A binder for formylmethionine deformylase from Coriobacteriia faces a chemically mixed site, where acidic side chains and polar backbone groups lie among nonpolar patches. Any water it displaces from those polar groups has to be paid for with new hydrogen bonds or close packing.

Target sequence: MIREIITDEEILSKPCDAATAADAAIADDLVETLLASDEAVCLAANQIGETKRIVAYLNEAGRPQVMYNPRVTQKLKPYTAVEACLSRDEPTAVTRYDWVRVSYEVLVDGELVERKKKIEGNAAQAVQHMIDHCEGILV

Starting binder, 74 residues: GPNHLFDFPLFLSARNPESTMKFFFRIISFKLEKKGASPKEKKKILKKMMKKMKKLLKFARKAEEKDDDDDDDQ

The predicted pose of the binder on its target:
């Protein structure tokens, strides 16, 4: 189901709960909502009103990828980025890392299975932005 | 409004803004093609994104200059 995008800062600022395999319908709505959007390349579950640690993003081929419970486990090469979000009138300067290792889970046959991935550059920045949403950080 | 539906990281680093712009435009172009967007609709959306990216570029350059003051080799 395509969901409405939430701009309510009380919802967006809440640290999100760990996701489980029972949250698969939320992930499906997240992907469908992301694909329906004209300009979105990534979306966190709290942006559709679900305070669960689920994010979706488009890879360079335009295909959706879902991460449950994502977290950065290693980070290198800090830089200053300027990012904008629908909840903000002005861009915000944030520290991002050009190289990250991300631990997350994917749904396989009804179970969450751990994965680890080395991500660099613009994709790394997008994933770090989405993890901030999971933490309730207004970016 | 478009601002409420637009929730992706518009992020630029002054170090490599062209790479960031190419990254977003390529991905969105692929998504819009898969959705069956007309060439006119695609062009309109990408043009709107370009205006937003250019606004952010100015902020990214200022933020990068401030960080350079903290380190000689930055």
């Amino acid at each position: 189901m395509i969901r409405e995008i939430i701009t309510d800062e009380e919802i967006l600022s809440k640290p999100c709960d760990a996701a489980t395999a029972a949250d698969a319908a939320i992930a499906d709505d997240l992907v469908e909502t992301l694909l329906a959007s004209d300009e979105a390349v990534c979306l966190a579950a709290n942006q559709i009103g679900e305070t669960k640690r689920i994010v979706a993003y488009l890879n360079e081929a335009g295909r959706p990828q879902v991460m449950y419970n994502p977290r950065v486990t290693q980070k290198l090469k800090p830089y200053t980025a300027v990012e904008a979000c629908l909840s903000r009138d002005e861009p915000t300067a944030v520290t991002r890392y050009d190289w990250v290792r991300v631990s997350y889970e994917v749904l396989v046959d009804g179970e969450l299975v751990e994965r680890k991935k080395k991500i660099e550059g613009n994709a790394a920045q997008a994933v770090q932005h989405m993890i901030d949403h999971c933490e309730g950080i207004l970016v | 409004g478009p601002n409420h539906l637009f929730d992706f990281p518009l992020f630029l680093s002054a170090r490599n803004p062209e790479s960031t712009m190419k990254f977003f435009f390529r991905i969105i172009s692929f998504k819009l093609e898969k959705k069956g967007a007309s060439p006119k609709e695609k062009k309109k959306i990408l043009k709107k994104m370009m205006k937003k990216m250019k606004k952010l570029l100015k902020f990214a350059r200022k933020a990068e200059e401030k960080d350079d003051d903290d380190d000689d080799d930055q």

The binder has an N-terminal loop, a short strand and two helices, and every edit is made to it. All structures and binding changes here are computed by a model, and none is measured. The starting design serves as the current lead until a variant beats it.

## Round 1

What does F11N/K31Q do?

Prediction: The pair is expected to hurt. In the lead, strand residue F11 packs on target E83, Q125 and A126, while K31 in the first helix hydrogen-bonds to the backbone of target L34, S37 and A40. The variant has no reliable pose, but losing the ring or the lysine's reach and charge could explain the drop.

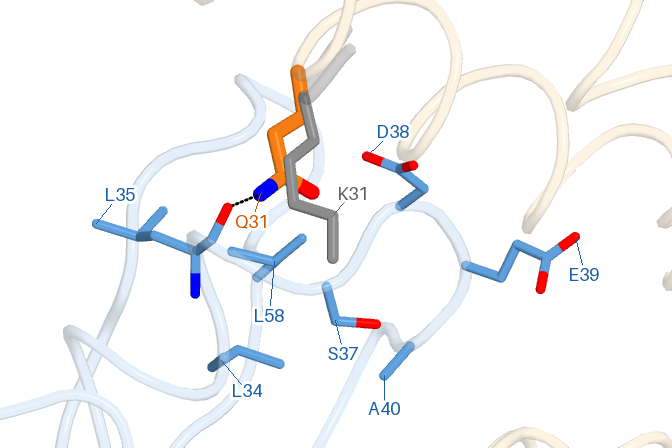
K31Q near target L34, S37 and A40, with the old side chain gray, the new one orange and target residues blue. In every panel, a dashed line is a polar contact in that particular model; a bond that most other predictions lack is treated as absent in the text.

## Round 2

How does P9L/S13N/L56A fare?

Prediction: Computed binding goes down. Loop residue P9 originally rests on target C42 and H129, S13 on target Y79, and second-helix L56 on target V82 and P91. Leucine may crowd the proline's site and alanine may leave a gap, though the model cannot place this variant with confidence.

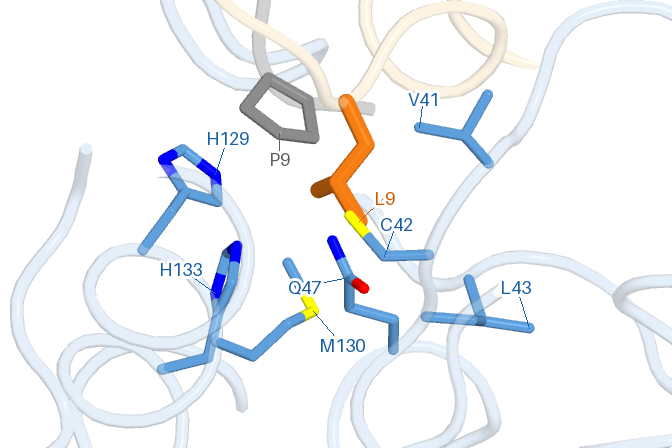
P9L laid onto the earlier pose, near target C42, H129 and M130.

## Round 3

What follows from F23W/D67E?

Prediction: These edits are expected to help, and both enter the current lead. In the first helix, F23 packs on target E60, N122 and A123; tryptophan keeps the latter two and reaches target V41. E67 merely grazes target T80, where aspartate had no lasting contact. The broader ring is the likelier contributor, although neither edit is tested alone.

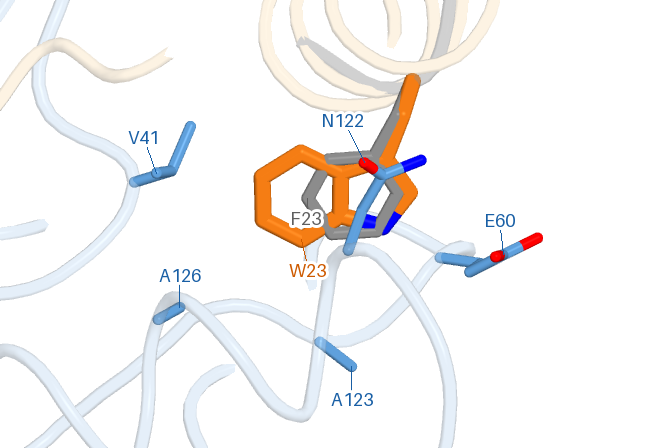
F23W among target V41, E60, N122 and A123.

## Round 4

Which way does L10F/S13N/F59V move binding?

Prediction: Computed binding goes up, and all three edits carry forward. F10 preserves the strand's backbone hydrogen bond with target A84 and adds packing on target E39. N13 still lies against target Y79, and the smaller V59 still covers target V82 and P91. Binder F11 gains target V41 and binder L12 bonds to target Q125, so the strand may be better seated.

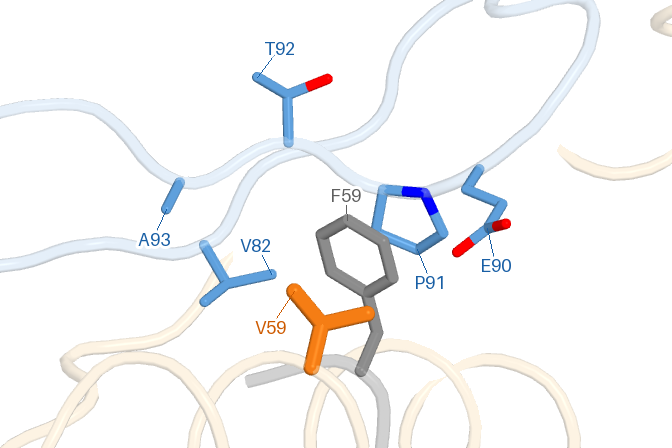
F59V beside target V82 and P91.

## Round 5

What is the effect of F11L/K35L/V59T?

Prediction: This set is expected to hurt. L11 trades target V41 for H129, while T59 keeps valine's partners but brings a hydroxyl to a nonpolar patch. At the end of the first helix, K35L gives up a salt bridge with target D38 and hydrogen bonds to the backbone of target A36 and S37. Leucine can replace neither, a plausible cost.

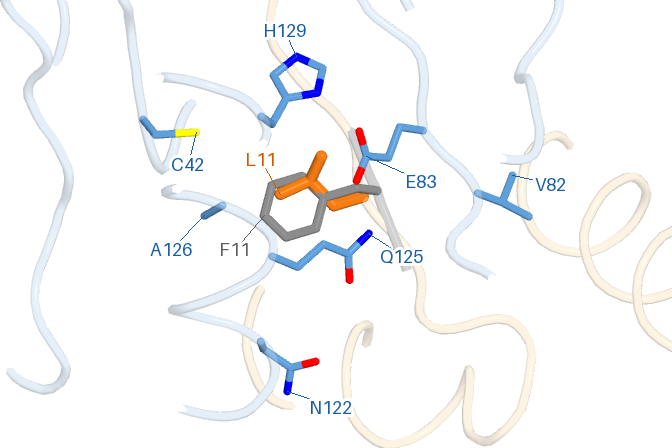
F11L near target E83, Q125, A126 and H129.

## Round 6

How does N3D/S19E/K35L compare with the lead?

Prediction: Computed binding falls. D3 loses the N-terminus's faint contact with target S87 and D89, and E19 drops serine's hydrogen bonds to target N122. Binder L35 again forfeits the lysine's polar contacts. Two setbacks sharing K35L suggest that this acidic loop prefers a positive hydrogen-bond donor, without proving it.

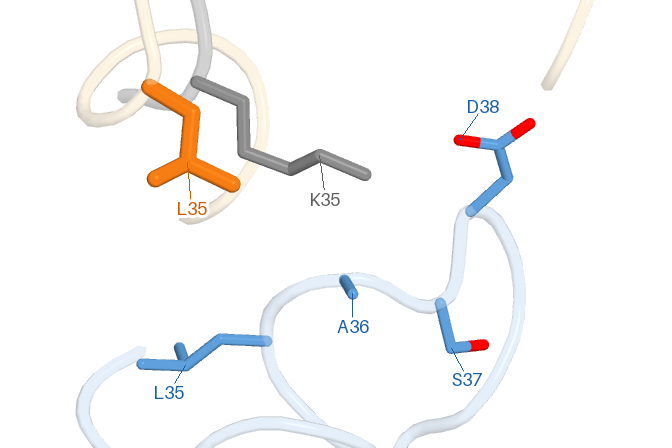
K35L beside target A36, S37 and D38.

## Round 7

What happens with L12Y/N13Y/W23N?

Prediction: The combination is expected to hurt badly. In the lead, L12 pairs with target V82, N13 touches target Y79, and W23 spans target V41, E60, N122 and A123. No dependable pose emerges, but asparagine is presumably too small to stand in for tryptophan, and two tyrosines may crowd the strand.

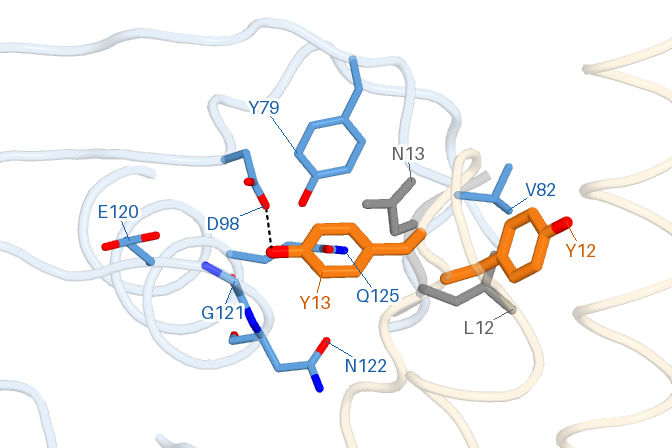
N13Y and L12Y near target Y79, V82 and Q125.

## Round 8

Where does D7W/W23S leave the design?

Prediction: Computed binding drops sharply. W7 packs on target E39 where aspartate only brushed the surface, but binder F6 loses its backbone bond with target L86, and binder F8 leaves target I5 and S37. S23 offers a hydrogen bond to target N122 in place of broad ring packing. Both the disturbed loop and the missing ring could contribute.

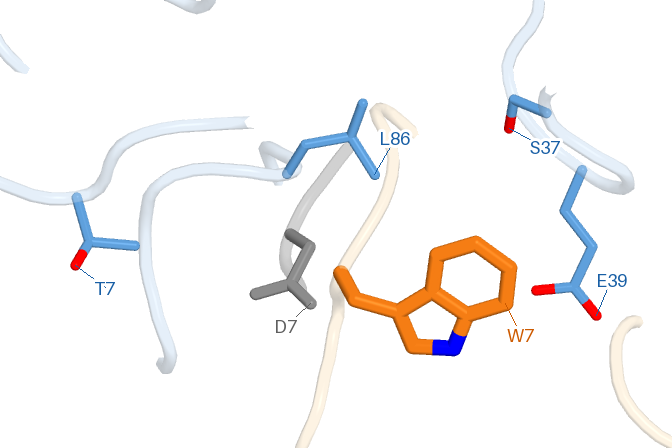
D7W near target T7, S37, E39 and L86.

## Round 9

What comes of P9G/N13E/F24L?

Prediction: A large fall in computed binding accompanies a shifted pose. G9 abandons proline's pocket of target C42, Q47, C85, H129 and M130, and E13 leaves target Y79, while L24 keeps phenylalanine's contact with target V41. Backbone bonds to target L86 and A84 also disappear, perhaps because glycine makes the loop too flexible.

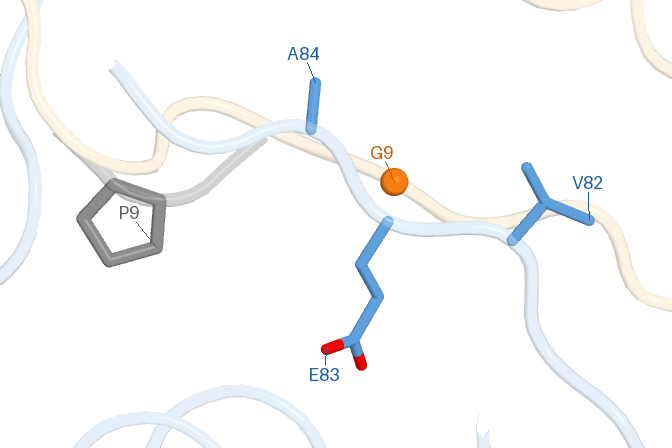
P9G near target V82, E83 and A84, with the old binder laid onto the new pose.

## Round 10

How does F11L/L12Y perform?

Prediction: These strand edits are expected to hurt greatly. L11 again swaps target V41 for H129, and Y12 retains leucine's contacts with target V82 and Q125. Just beyond them, binder A14 loses its backbone bond and packing with target T80. The strand's end may be lifting, though the local contacts hardly explain so large a loss.

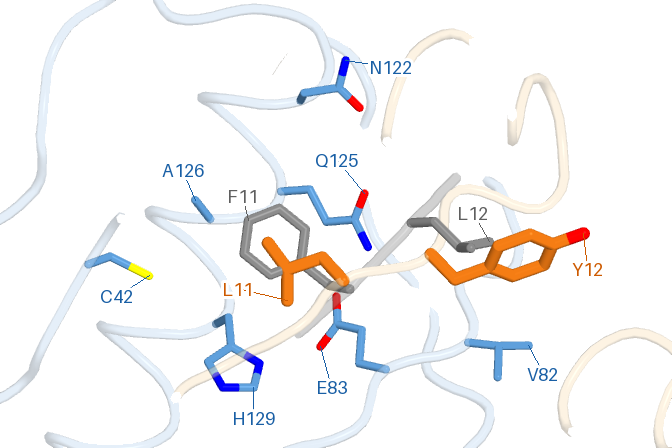
F11L and L12Y near target V82, E83, Q125 and H129.

## Round 11

What does F6L/F10Y/F30Y change?

Prediction: Computed binding goes down. F6 packs on target A84, C85 and P91 and bonds to the backbone of target L86, whereas L6 only skims L86. Y10 turns packing on target E39 into a hydrogen bond, and Y30 adds target E60 to its contact with A61. These additions apparently cannot offset the loop's lost grip.

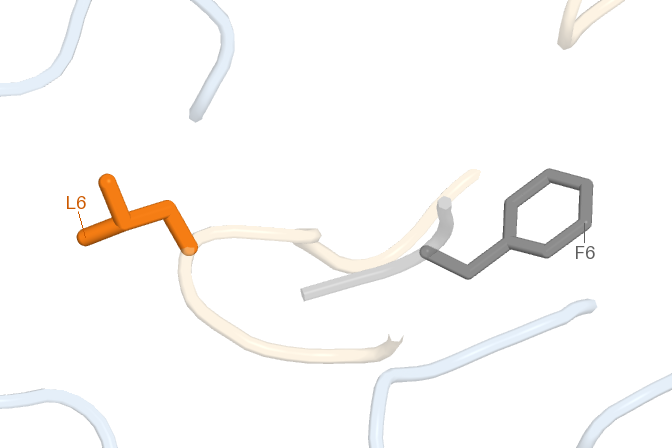
F6L with the old binder laid onto the new pose and no target residue close enough to draw.

## Round 12

What results from N13F/R26I/K31V?

Prediction: The trio is expected to hurt severely. It replaces the asparagine against target Y79 and removes two first-helix charges: R26, salt-bridged to target E60, and K31, bonded to target L34, S37 and A40. The pose is uncertain, but nonpolar replacements would probably leave those oxygens without partners.

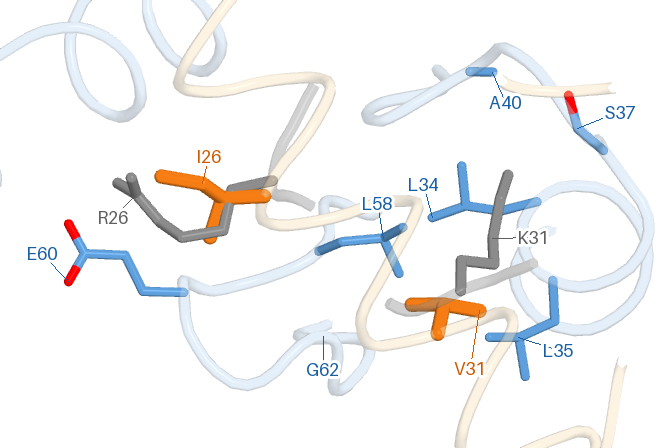
K31V and R26I near target L34, S37, A40 and E60.

## Round 13

How does binding respond to D7S/F11H/L12F?

Prediction: Computed binding declines steeply. S7 stays loosely engaged, like the aspartate. H11 hydrogen-bonds to target N122 and Q125 but leaves target V41, E83 and A126. F12 still touches target V82 yet loses its backbone pairing there, and binder F6 loses its bond with target L86. The new polar contacts seem a poor exchange.

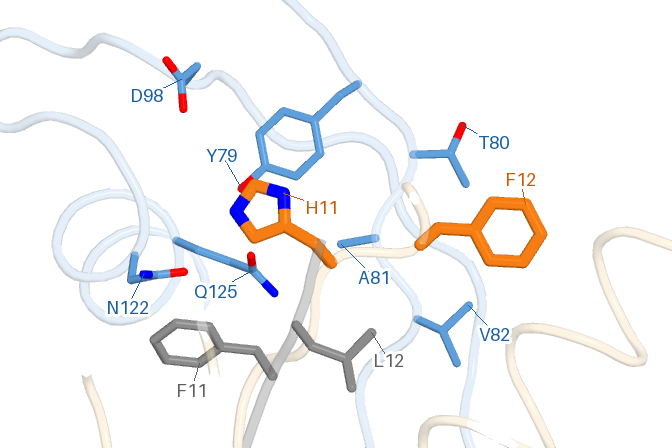
F11H and L12F near target V82, N122 and Q125, with the old binder laid onto the new pose.

## Round 14

What about F11H/L12D/K52R?

Prediction: This variant is expected to hurt substantially, and its pose moves. H11 leaves the phenylalanine's site for target V82, while D12 loses its pairing with V82 and barely reaches target T80. In the second helix, R52 keeps the salt bridge to target E39 but not the packing. Making the strand's nonpolar core polar probably unseats it.

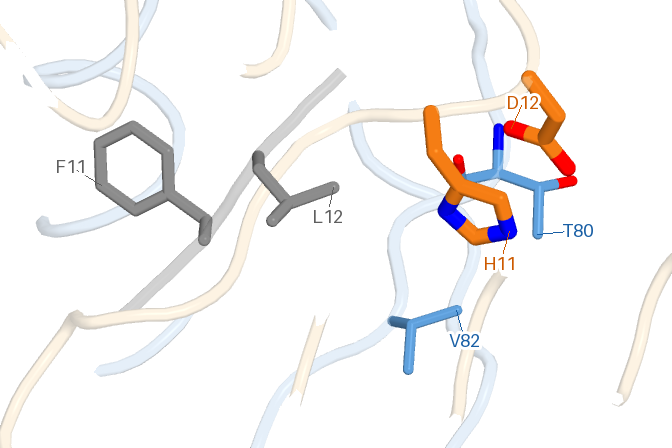
F11H and L12D near target T80 and V82, with the old binder laid onto the new pose.

## Round 15

What is the outcome of P9T/F10A?

Prediction: Computed binding is far lower. T9 moves toward target A40 and V41, keeping only C42 from proline's pocket. A10 holds the backbone bond with target A84 but no longer packs on target E39. Binder F6 also loses its bond with target L86, suggesting that branched, polar threonine may displace the loop.

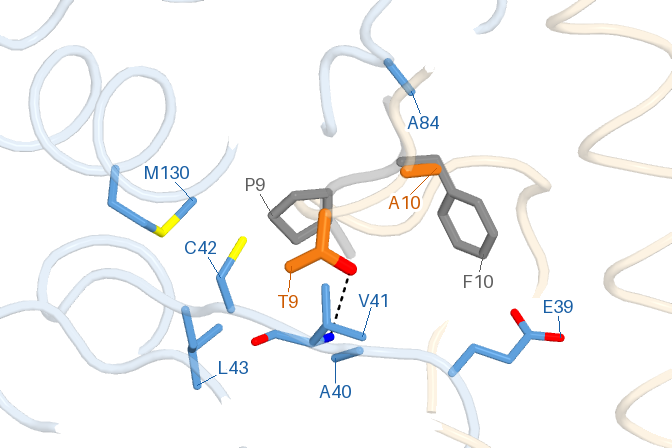
P9T and F10A near target E39, A40, V41, C42 and A84.

## Round 16

How does N3D/F10L/M49L turn out?

Prediction: Computed binding is essentially unchanged, so the current lead stays. D3 sheds faint contacts, and both L10 and second-helix L49 give up packing on target E39. The backbone bond with target A84 survives. The ring at position 10 therefore seems dispensable, and may not be the source of round 4's gain.

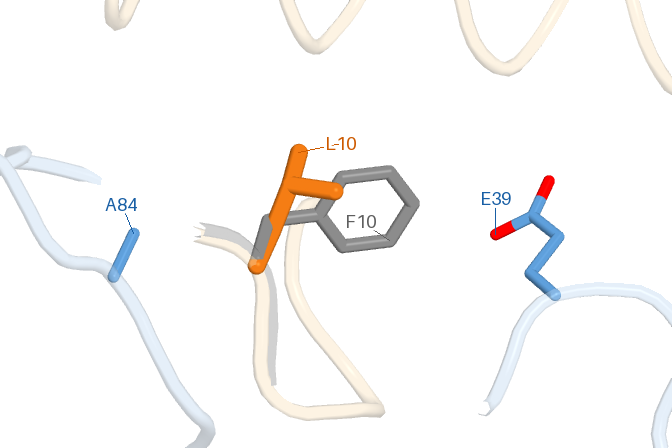
F10L beside target E39 and A84.

## Round 17

What does N13G/I28K/K52G bring?

Prediction: It is expected to hurt considerably. The lead has N13 on target Y79, I28 on target E39 and V41, and K52 salt-bridged to E39. With no trustworthy pose, the causes are conjectural: lysine may bury a charge against valine, while the glycines remove contacts and could loosen the strand and helix.

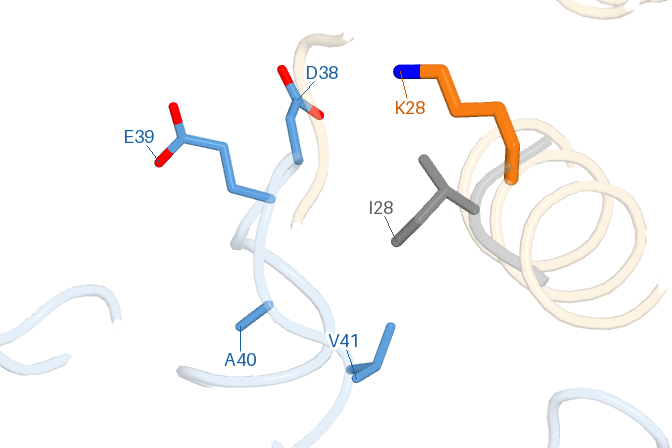
I28K near target D38, E39 and V41.

## Round 18

Where does P9A/A14I/F30I take binding?

Prediction: Computed binding goes up, and all three edits are kept. A9 retains target C85 and H129 from proline's larger set of contacts. I14 preserves the backbone bond and packing with target T80 and adds target A81, while I30 takes over phenylalanine's contact with target A61. Binder H4 also gains target L86. Extra packing at the strand's end is a plausible benefit, but no edit is isolated.

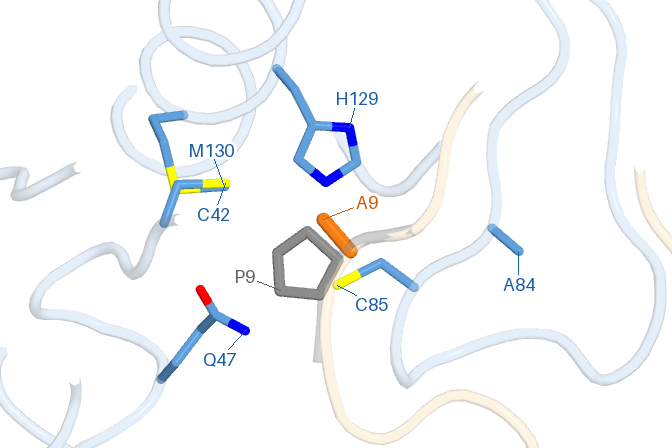
P9A near target C42, C85 and H129.

## What the target wants

The best design overall carries P9A/L10F/S13N/A14I/F23W/F30I/F59V/D67E, and its predicted binding is far better than the start's.

Final sequence: GPNHLFDFAFFLNIRNPESTMKWFFRIISIKLEKKGASPKEKKKILKKMMKKMKKLLKVARKAEEKEDDDDDDQ

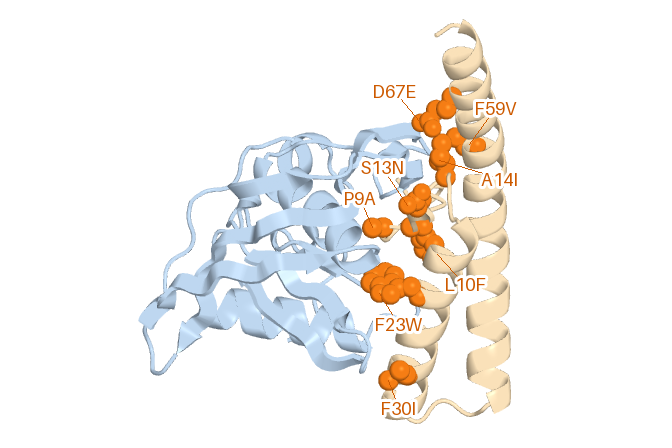
The final complex, with the target pale blue, the binder pale orange and side chains that differ from the start as orange spheres.

The predictions favor continuous backbone pairing of binder positions 6, 10, 12 and 14 with target L86, A84, V82 and T80. Along this stretch they favor phenylalanine at 6 and 11, leucine at 12 and isoleucine at 14, while 10 accepts leucine or phenylalanine. Position 9 appears to suit compact, nonpolar alanine or proline.

In the helices, the favored pattern is tryptophan at 23, nonpolar residues at 24, 27 and 28 around target V41, and aliphatic ones at 56 and 59 over target V82 and P91. Positive side chains at 31, 35 and 52 complement the backbone oxygens and acids from target L34 to A40.

Because the edits come in groups, these preferences are inferences. The predictions argue against shrinking W23, replacing F11, putting rings or an acid at 12, placing glycine, threonine or leucine at 9, and stripping the charge from K31 or K35.